# Editing a nanobody against an LprI-like protein

The target is a lysozyme inhibitor LprI-like N-terminal domain-containing protein from Enterobacterales.

Target sequence: MDMNRLLSLSIYIITLQASFSAYAINDCSKETSDPAVFTCAENNKDVAEKNLNHEYLAAKKRIEDLFSHEADVKKEYLTNFIESQRGWLKYRDGQCKLYAHVADKNSNPYIVFTNHCIAQLDEDRSKQLKEIPYD

Starting nanobody, numbered sequentially along the chain: QVQLVETGGGLVQPGGSLRLSCTASGFTFSKHNMTWYRQAPGKQRELVAVIYSIFGFTNYTDSVRGRFTISRDNTKNMVYLQMNSLKPEDTAVYYCNVLKGGSWGQGTQVTVSS

Every structure here, and every gain, loss or lack of change, is computed rather than measured.

## Trial 1

Problem: What happens when the binder changes phenylalanine 57 to leucine, threonine 58 to glutamate and lysine 100 to tyrosine?

Solution: Predicted affinity rises sharply, making this the baseline. In CDR3, Tyr100 trades lysine's salt bridge with target Glu42 for a hydrogen bond to the backbone of target Asp93 and packing against Cys96, Lys97, Thr114 and Ile118. In CDR2, Leu57 keeps target Gln85, Arg86 and Leu89 but releases Ile82, while Glu58's backbone hydrogen-bonds to Arg86.

The binder also shifts, adding hydrogen bonds from its Tyr37 to target Lys97 and its Asn59 to the Arg86 backbone. These new anchors may help, but the trial cannot apportion credit.

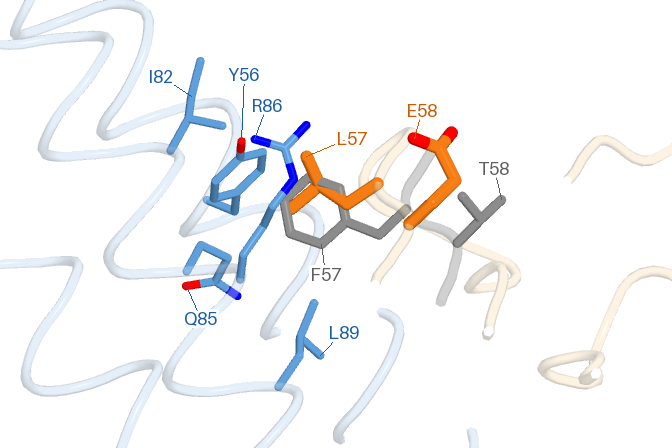
Phenylalanine 57 to leucine and threonine 58 to glutamate near target Gln85, Arg86 and Leu89, with old side chains gray, new ones orange and target residues blue. The close-ups each come from a single predicted structure, whose polar contacts are dashed; the discussion ignores those that don't recur across predictions.

## Trial 2

Problem: How does the binder fare with isoleucine 54 to valine, leucine 57 to arginine and glutamate 58 to tyrosine?

Solution: It is expected to be a much weaker binder, with no reliable pose. Baseline Ile54 rests on target Glu49 and Asn53, and Leu57 on Gln85, Arg86 and Leu89. Arginine beside the positive Arg86 is one possible problem.

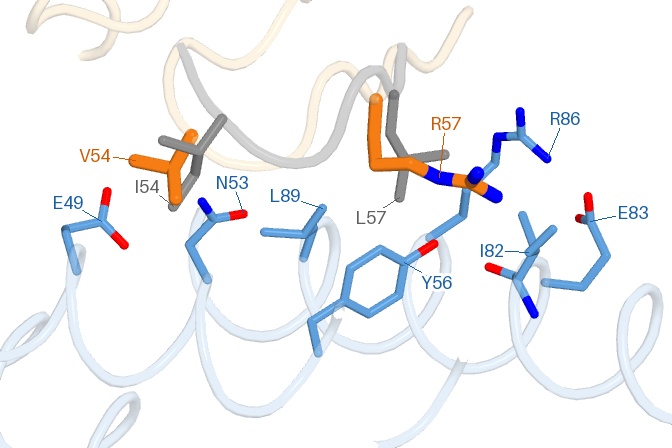
Leucine 57 to arginine and isoleucine 54 to valine, overlaid on the earlier pose near target Asn53, Arg86 and Leu89.

## Trial 3

Problem: What does changing the binder's leucine 57 to phenylalanine do alone?

Solution: The edit is computed to be strongly unfavorable. The ring keeps leucine's partners and adds target Tyr56 and Ile82, so the contacts don't explain the loss. The result does suggest that leucine contributed in trial 1.

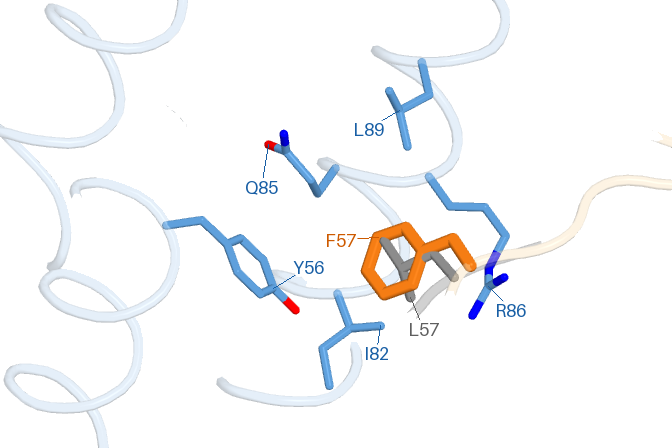
Leucine 57 to phenylalanine among target Tyr56, Ile82 and Leu89.

## Trial 4

Problem: What follows from phenylalanine 55 to leucine and glutamate 58 to serine in the binder's CDR2?

Solution: The pair brings a predicted gain and becomes the baseline. Leu55 keeps target Asn53, Tyr56 and Leu89, exchanges Leu52 for Gln85, and hydrogen-bonds to Asn53 through its backbone. Binder Ile54 picks up Leu52. Ser58 retains the bond to target Arg86, which uses the binder's backbone and needs no glutamate. Either edit could be responsible.

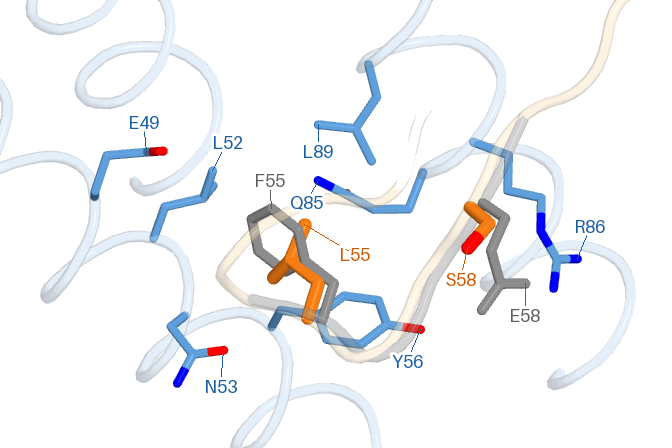
Phenylalanine 55 to leucine and glutamate 58 to serine near target Asn53, Tyr56 and Arg86.

## Trial 5

Problem: How does the binder respond to tyrosine 52 to aspartate, asparagine 59 to leucine and tyrosine 100 to methionine?

Solution: Predicted affinity falls steeply, and the binder cannot be placed with confidence. All three original side chains form hydrogen bonds: Tyr52 to target Asp93, Asn59 to the Arg86 backbone and Tyr100 to the Asp93 backbone. Aspartate might also repel Asp93.

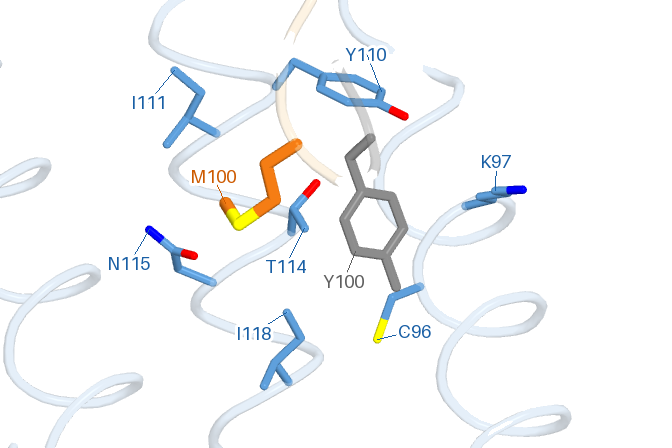
Tyrosine 100 to methionine, overlaid on the earlier pose near target Cys96, Lys97 and Thr114.

## Trial 6

Problem: What is the effect of the binder's leucine 55 to asparagine?

Solution: A large predicted loss follows, leaving the pose uncertain. Asparagine is close to leucine in size but polar, so it probably suits the greasy surface of target Tyr56 and Leu89 poorly.

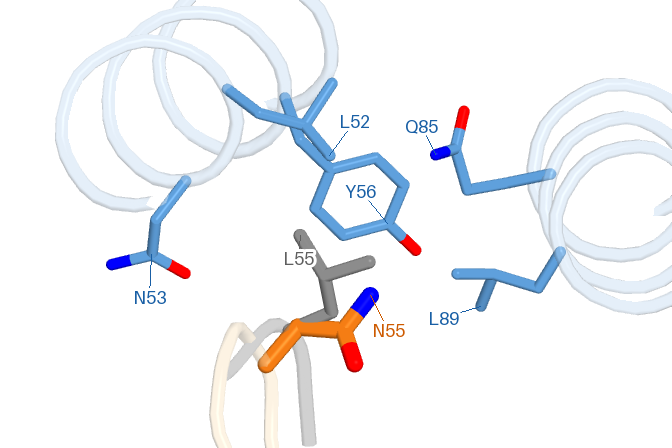
Leucine 55 to asparagine, overlaid on the earlier pose near target Tyr56 and Leu89.

## Trial 7

Problem: What is the effect of the binder's leucine 55 to methionine?

Solution: This edit is predicted to boost binding and joins the baseline. Met55 keeps leucine's contacts, including the backbone bond to target Asn53, and also reaches Leu52. Elsewhere, binder Lys31 now packs against target Asp46. Phenylalanine touched Leu52 too, so the advantage may lie in how a flexible nonpolar chain fits the whole patch.

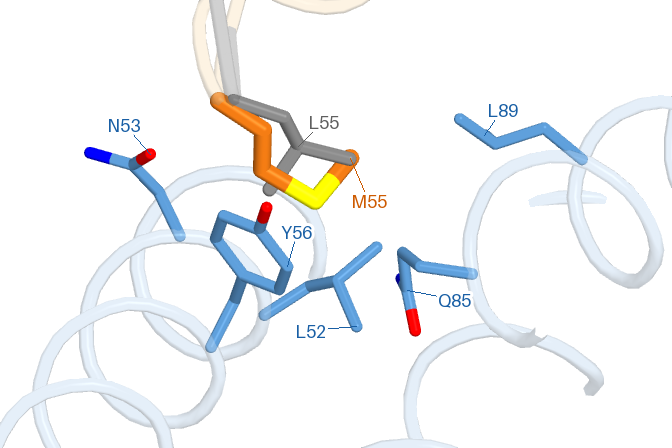
Leucine 55 to methionine among target Leu52, Asn53, Tyr56 and Leu89.

## Trial 8

Problem: What comes of leucine 99 to tyrosine in the binder's CDR3?

Solution: The variant is expected to be a weaker binder. Leu99 simply rests on target Asp93, whereas Tyr99 also hydrogen-bonds to it and touches Lys97. However, binder Tyr100 loses its bond to the Asp93 backbone and its packing against Cys96 and Lys97. The new ring seems to gain contacts at its neighbor's expense.

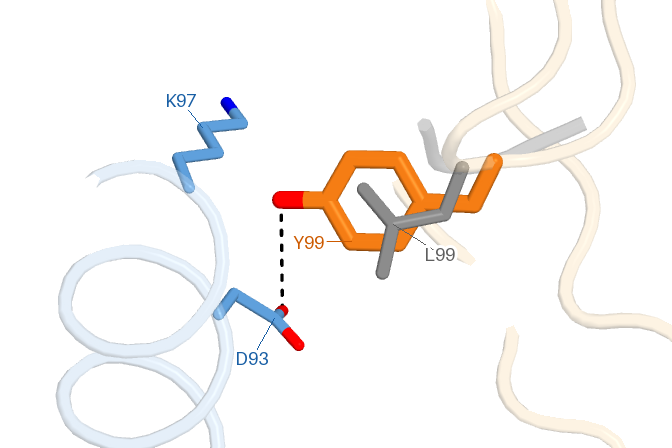
Leucine 99 to tyrosine beside target Asp93 and Lys97.

## Trial 9

Problem: How does the binder's tyrosine 52 to lysine play out?

Solution: It is predicted to diminish binding greatly, and no dependable pose emerges. Tyr52 lies against target Leu89 and Asp93 and hydrogen-bonds to the latter. Lysine could in principle pair with Asp93, but charge apparently cannot replace the ring and hydroxyl.

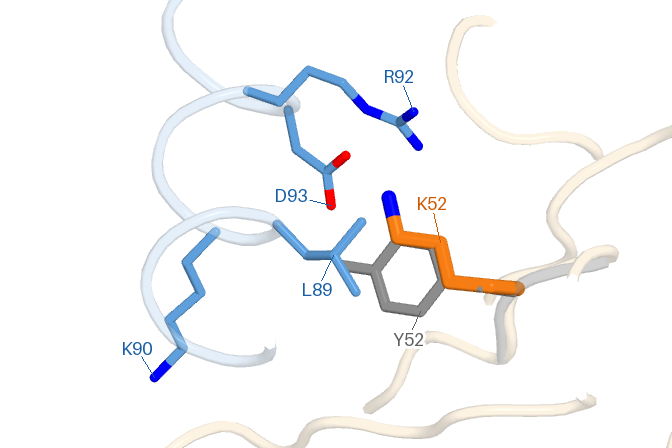
Tyrosine 52 to lysine, overlaid on the earlier pose near target Leu89 and Asp93.

## Trial 10

Problem: What if the binder takes serine 58 to valine, tyrosine 100 to valine and serine 103 to alanine?

Solution: The set is computed to be highly unfavorable. Val58 loses the backbone bond to target Arg86. Val100 packs against only Ile111 and Thr114, giving up the Asp93 bond along with Cys96, Lys97 and Tyr110. Position 103 hardly touched the target, so the other edits are likelier causes.

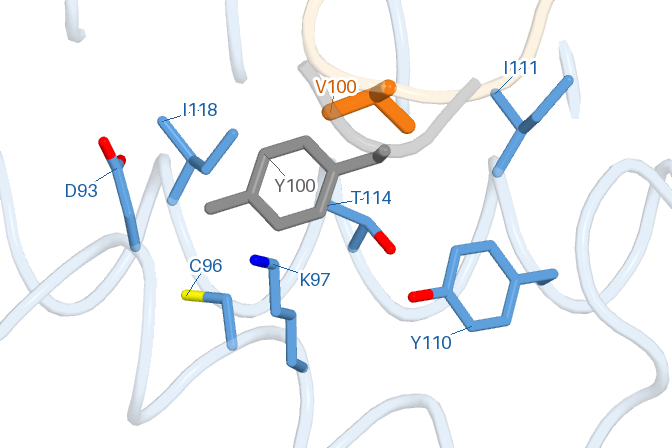
Tyrosine 100 to valine near target Asp93, Ile111 and Thr114.

## Trial 11

Problem: Where do tyrosine 52 to proline and serine 58 to arginine leave the binder?

Solution: Predicted affinity drops far below the baseline, with no trustworthy pose. Proline cannot supply tyrosine's hydrogen bond to target Asp93 and may distort CDR2. Arg58 could also put a positive charge near target Arg86.

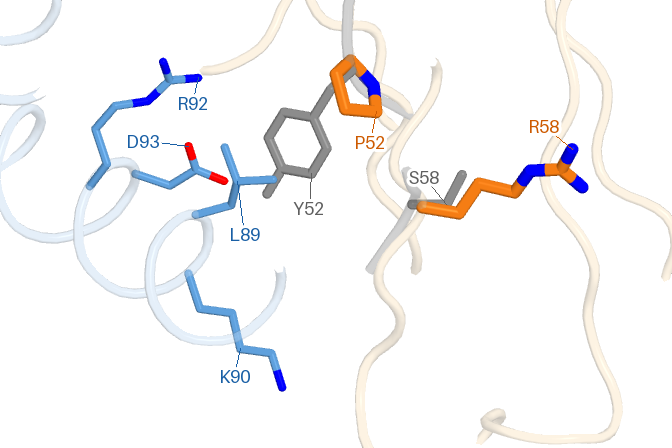
Tyrosine 52 to proline and serine 58 to arginine, overlaid on the earlier pose near target Leu89 and Asp93.

## Trial 12

Problem: What do isoleucine 54 to threonine and tyrosine 100 to leucine do to the binder?

Solution: Together they give a predicted loss. Thr54 keeps target Asn53 but loses Glu49 and Leu52. Leu100 gives up tyrosine's contacts and only grazes target Ile111 and Asn115, while binder Leu99 leaves Asp93. Thinner packing in both loops plausibly accounts for the result.

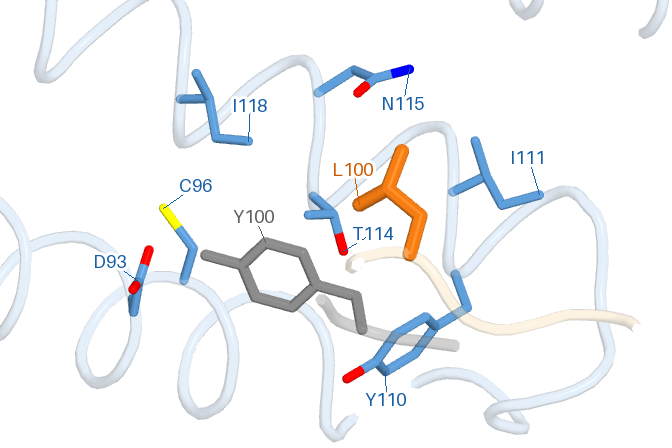
Tyrosine 100 to leucine near target Asp93, Ile111 and Asn115.

## Trial 13

Problem: How does the binder do with asparagine 33 to aspartate, leucine 57 to phenylalanine and tyrosine 100 to lysine?

Solution: A much weaker binder is expected. In CDR1, where asparagine made little contact, Asp33 forms a salt bridge with target Arg92 but sits near the negative Glu49 and Asp93. Lys100 bonds to target Asn115 but loses most of tyrosine's packing and approaches the positive Lys45. Repulsion may contribute, although Phe57, again reaching target Ile82, was already unfavorable alone.

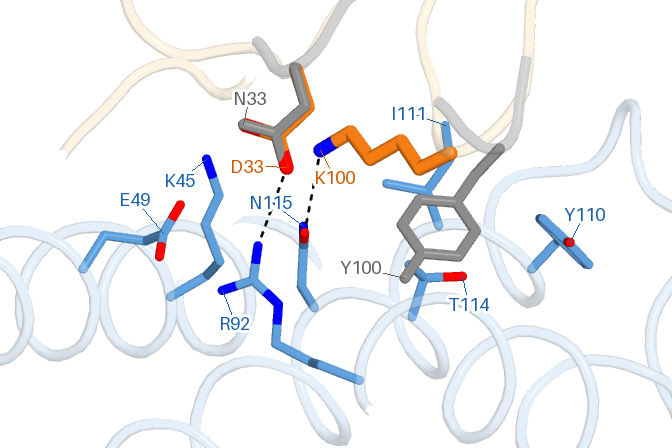
Tyrosine 100 to lysine and asparagine 33 to aspartate near target Lys45, Glu49 and Arg92.

## Trial 14

Problem: What results from the binder's isoleucine 54 to leucine, tyrosine 100 to leucine and serine 103 to isoleucine?

Solution: Predicted affinity falls a long way. Leu54 loses target Leu52. Leu100 packs against target Asp93, Lys97 and Thr114 but lacks tyrosine's hydrogen bond, and Ile103, like serine, merely brushes Asn106. Leu100 touches more here than in trial 12, so the contacts don't explain the deeper loss.

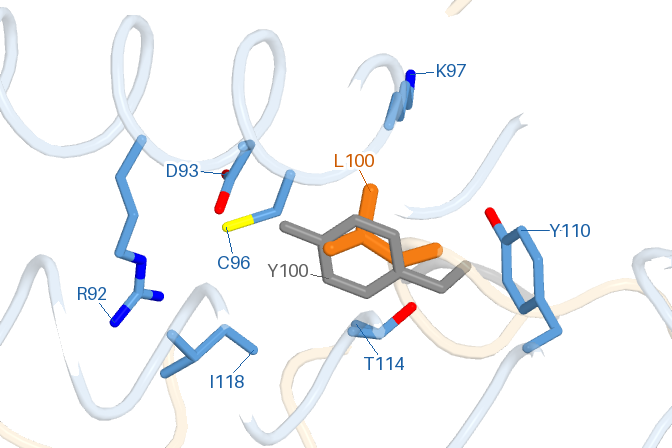
Tyrosine 100 to leucine near target Asp93, Lys97 and Thr114.

## Trial 15

Problem: How do tyrosine 52 to serine and leucine 99 to tyrosine affect the binder?

Solution: They are predicted to diminish binding severely, leaving its placement unresolved. Serine keeps a hydroxyl but is probably too short to span target Leu89 and Asp93. Tyr99 alone cost less, which suggests that Ser52 adds to the damage.

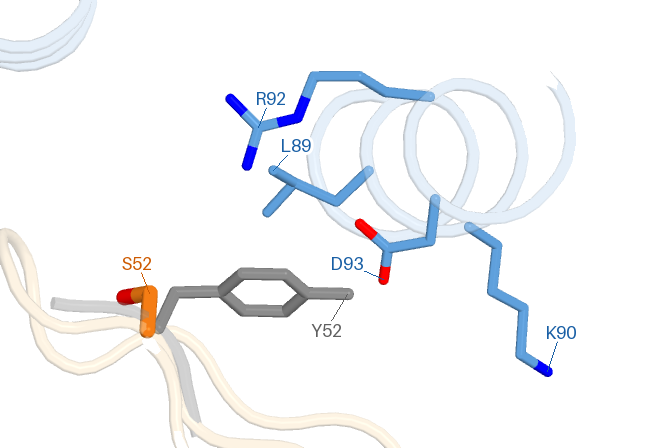
Tyrosine 52 to serine, overlaid on the earlier pose near target Leu89 and Asp93.

## Trial 16

Problem: What happens with the binder's tyrosine 52 to histidine, isoleucine 54 to asparagine and tyrosine 100 to glutamine?

Solution: The predicted loss is large, and no convincing pose appears. All three replacements can form hydrogen bonds, but they offer less nonpolar surface, which may matter against target Leu89, Leu52 and Tyr110, respectively.

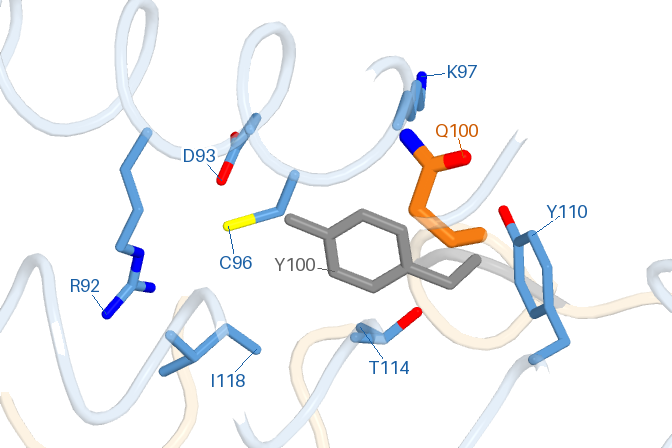
Tyrosine 100 to glutamine, overlaid on the earlier pose near target Asp93, Cys96 and Tyr110.

## Trial 17

Problem: What do leucine 99 to glycine and tyrosine 100 to arginine do in the binder's CDR3?

Solution: The pair is computed to be very unfavorable. Gly99 has no side chain to rest on target Asp93, and Arg100 abandons tyrosine's contacts, only skimming target Glu42 and Ile111. Binder Met55 and Asn59 also lose some packing, suggesting that the disruption spreads to CDR2.

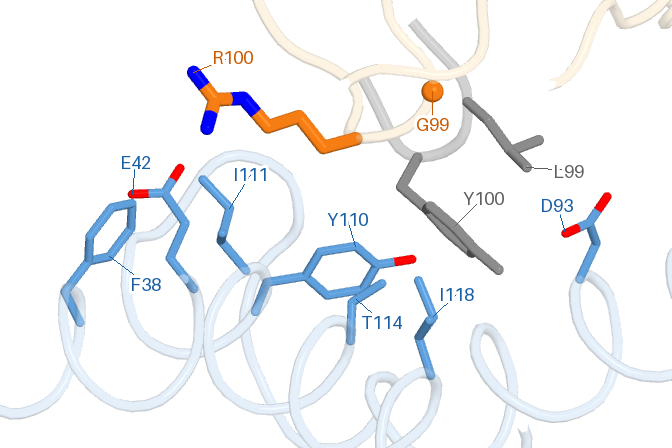
Tyrosine 100 to arginine and leucine 99 to glycine near target Glu42, Asp93 and Ile111.

## Trial 18

Problem: How does the binder fare with leucine 57 to isoleucine and glycine 102 to alanine?

Solution: Predicted affinity falls. Ile57 keeps target Tyr56, Gln85 and Leu89 but loses Arg86, while Ala102 packs against target Lys105, which glycine scarcely reached. Isoleucine's branching may fit less well, or alanine may restrict CDR3.

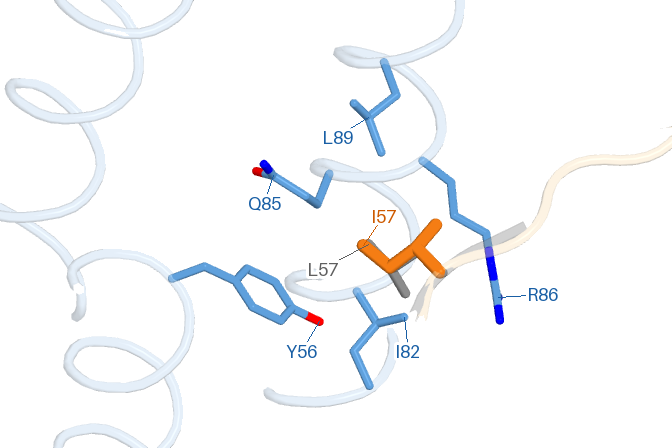
Leucine 57 to isoleucine near target Tyr56, Arg86 and Leu89.

## What the target wants

The best design comes from trial 7. It carries phenylalanine 55 to methionine, phenylalanine 57 to leucine, threonine 58 to serine and lysine 100 to tyrosine. Its interface is confidently modelled, and it is expected to be a much stronger binder than the start.

Final sequence: QVQLVETGGGLVQPGGSLRLSCTASGFTFSKHNMTWYRQAPGKQRELVAVIYSIMGLSNYTDSVRGRFTISRDNTKNMVYLQMNSLKPEDTAVYYCNVLYGGSWGQGTQVTVSS

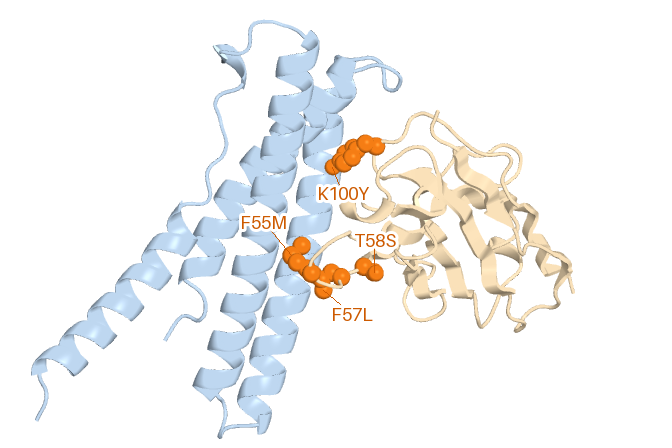
The final complex, with the target pale blue, the binder pale orange and side chains that differ from the start as orange spheres.

The predictions favor nonpolar, nonaromatic side chains on the binder's CDR2 where it meets target Leu52, Tyr56 and Leu89: methionine at 55, leucine at 57 and, less certainly, isoleucine at 54. Binder Ser58 and Asn59 add hydrogen bonds at target Arg86.

They also favor tyrosines at binder positions 52 and 100, each combining ring packing with a hydrogen bond at target Asp93. Every variant replacing either is predicted to bind more weakly, although Tyr100 is never replaced alone.

The computed results argue against a polar residue at 55, phenylalanine at 57, a ring at 99 that displaces Tyr100 and, more tentatively, new charges beside like charges on the target.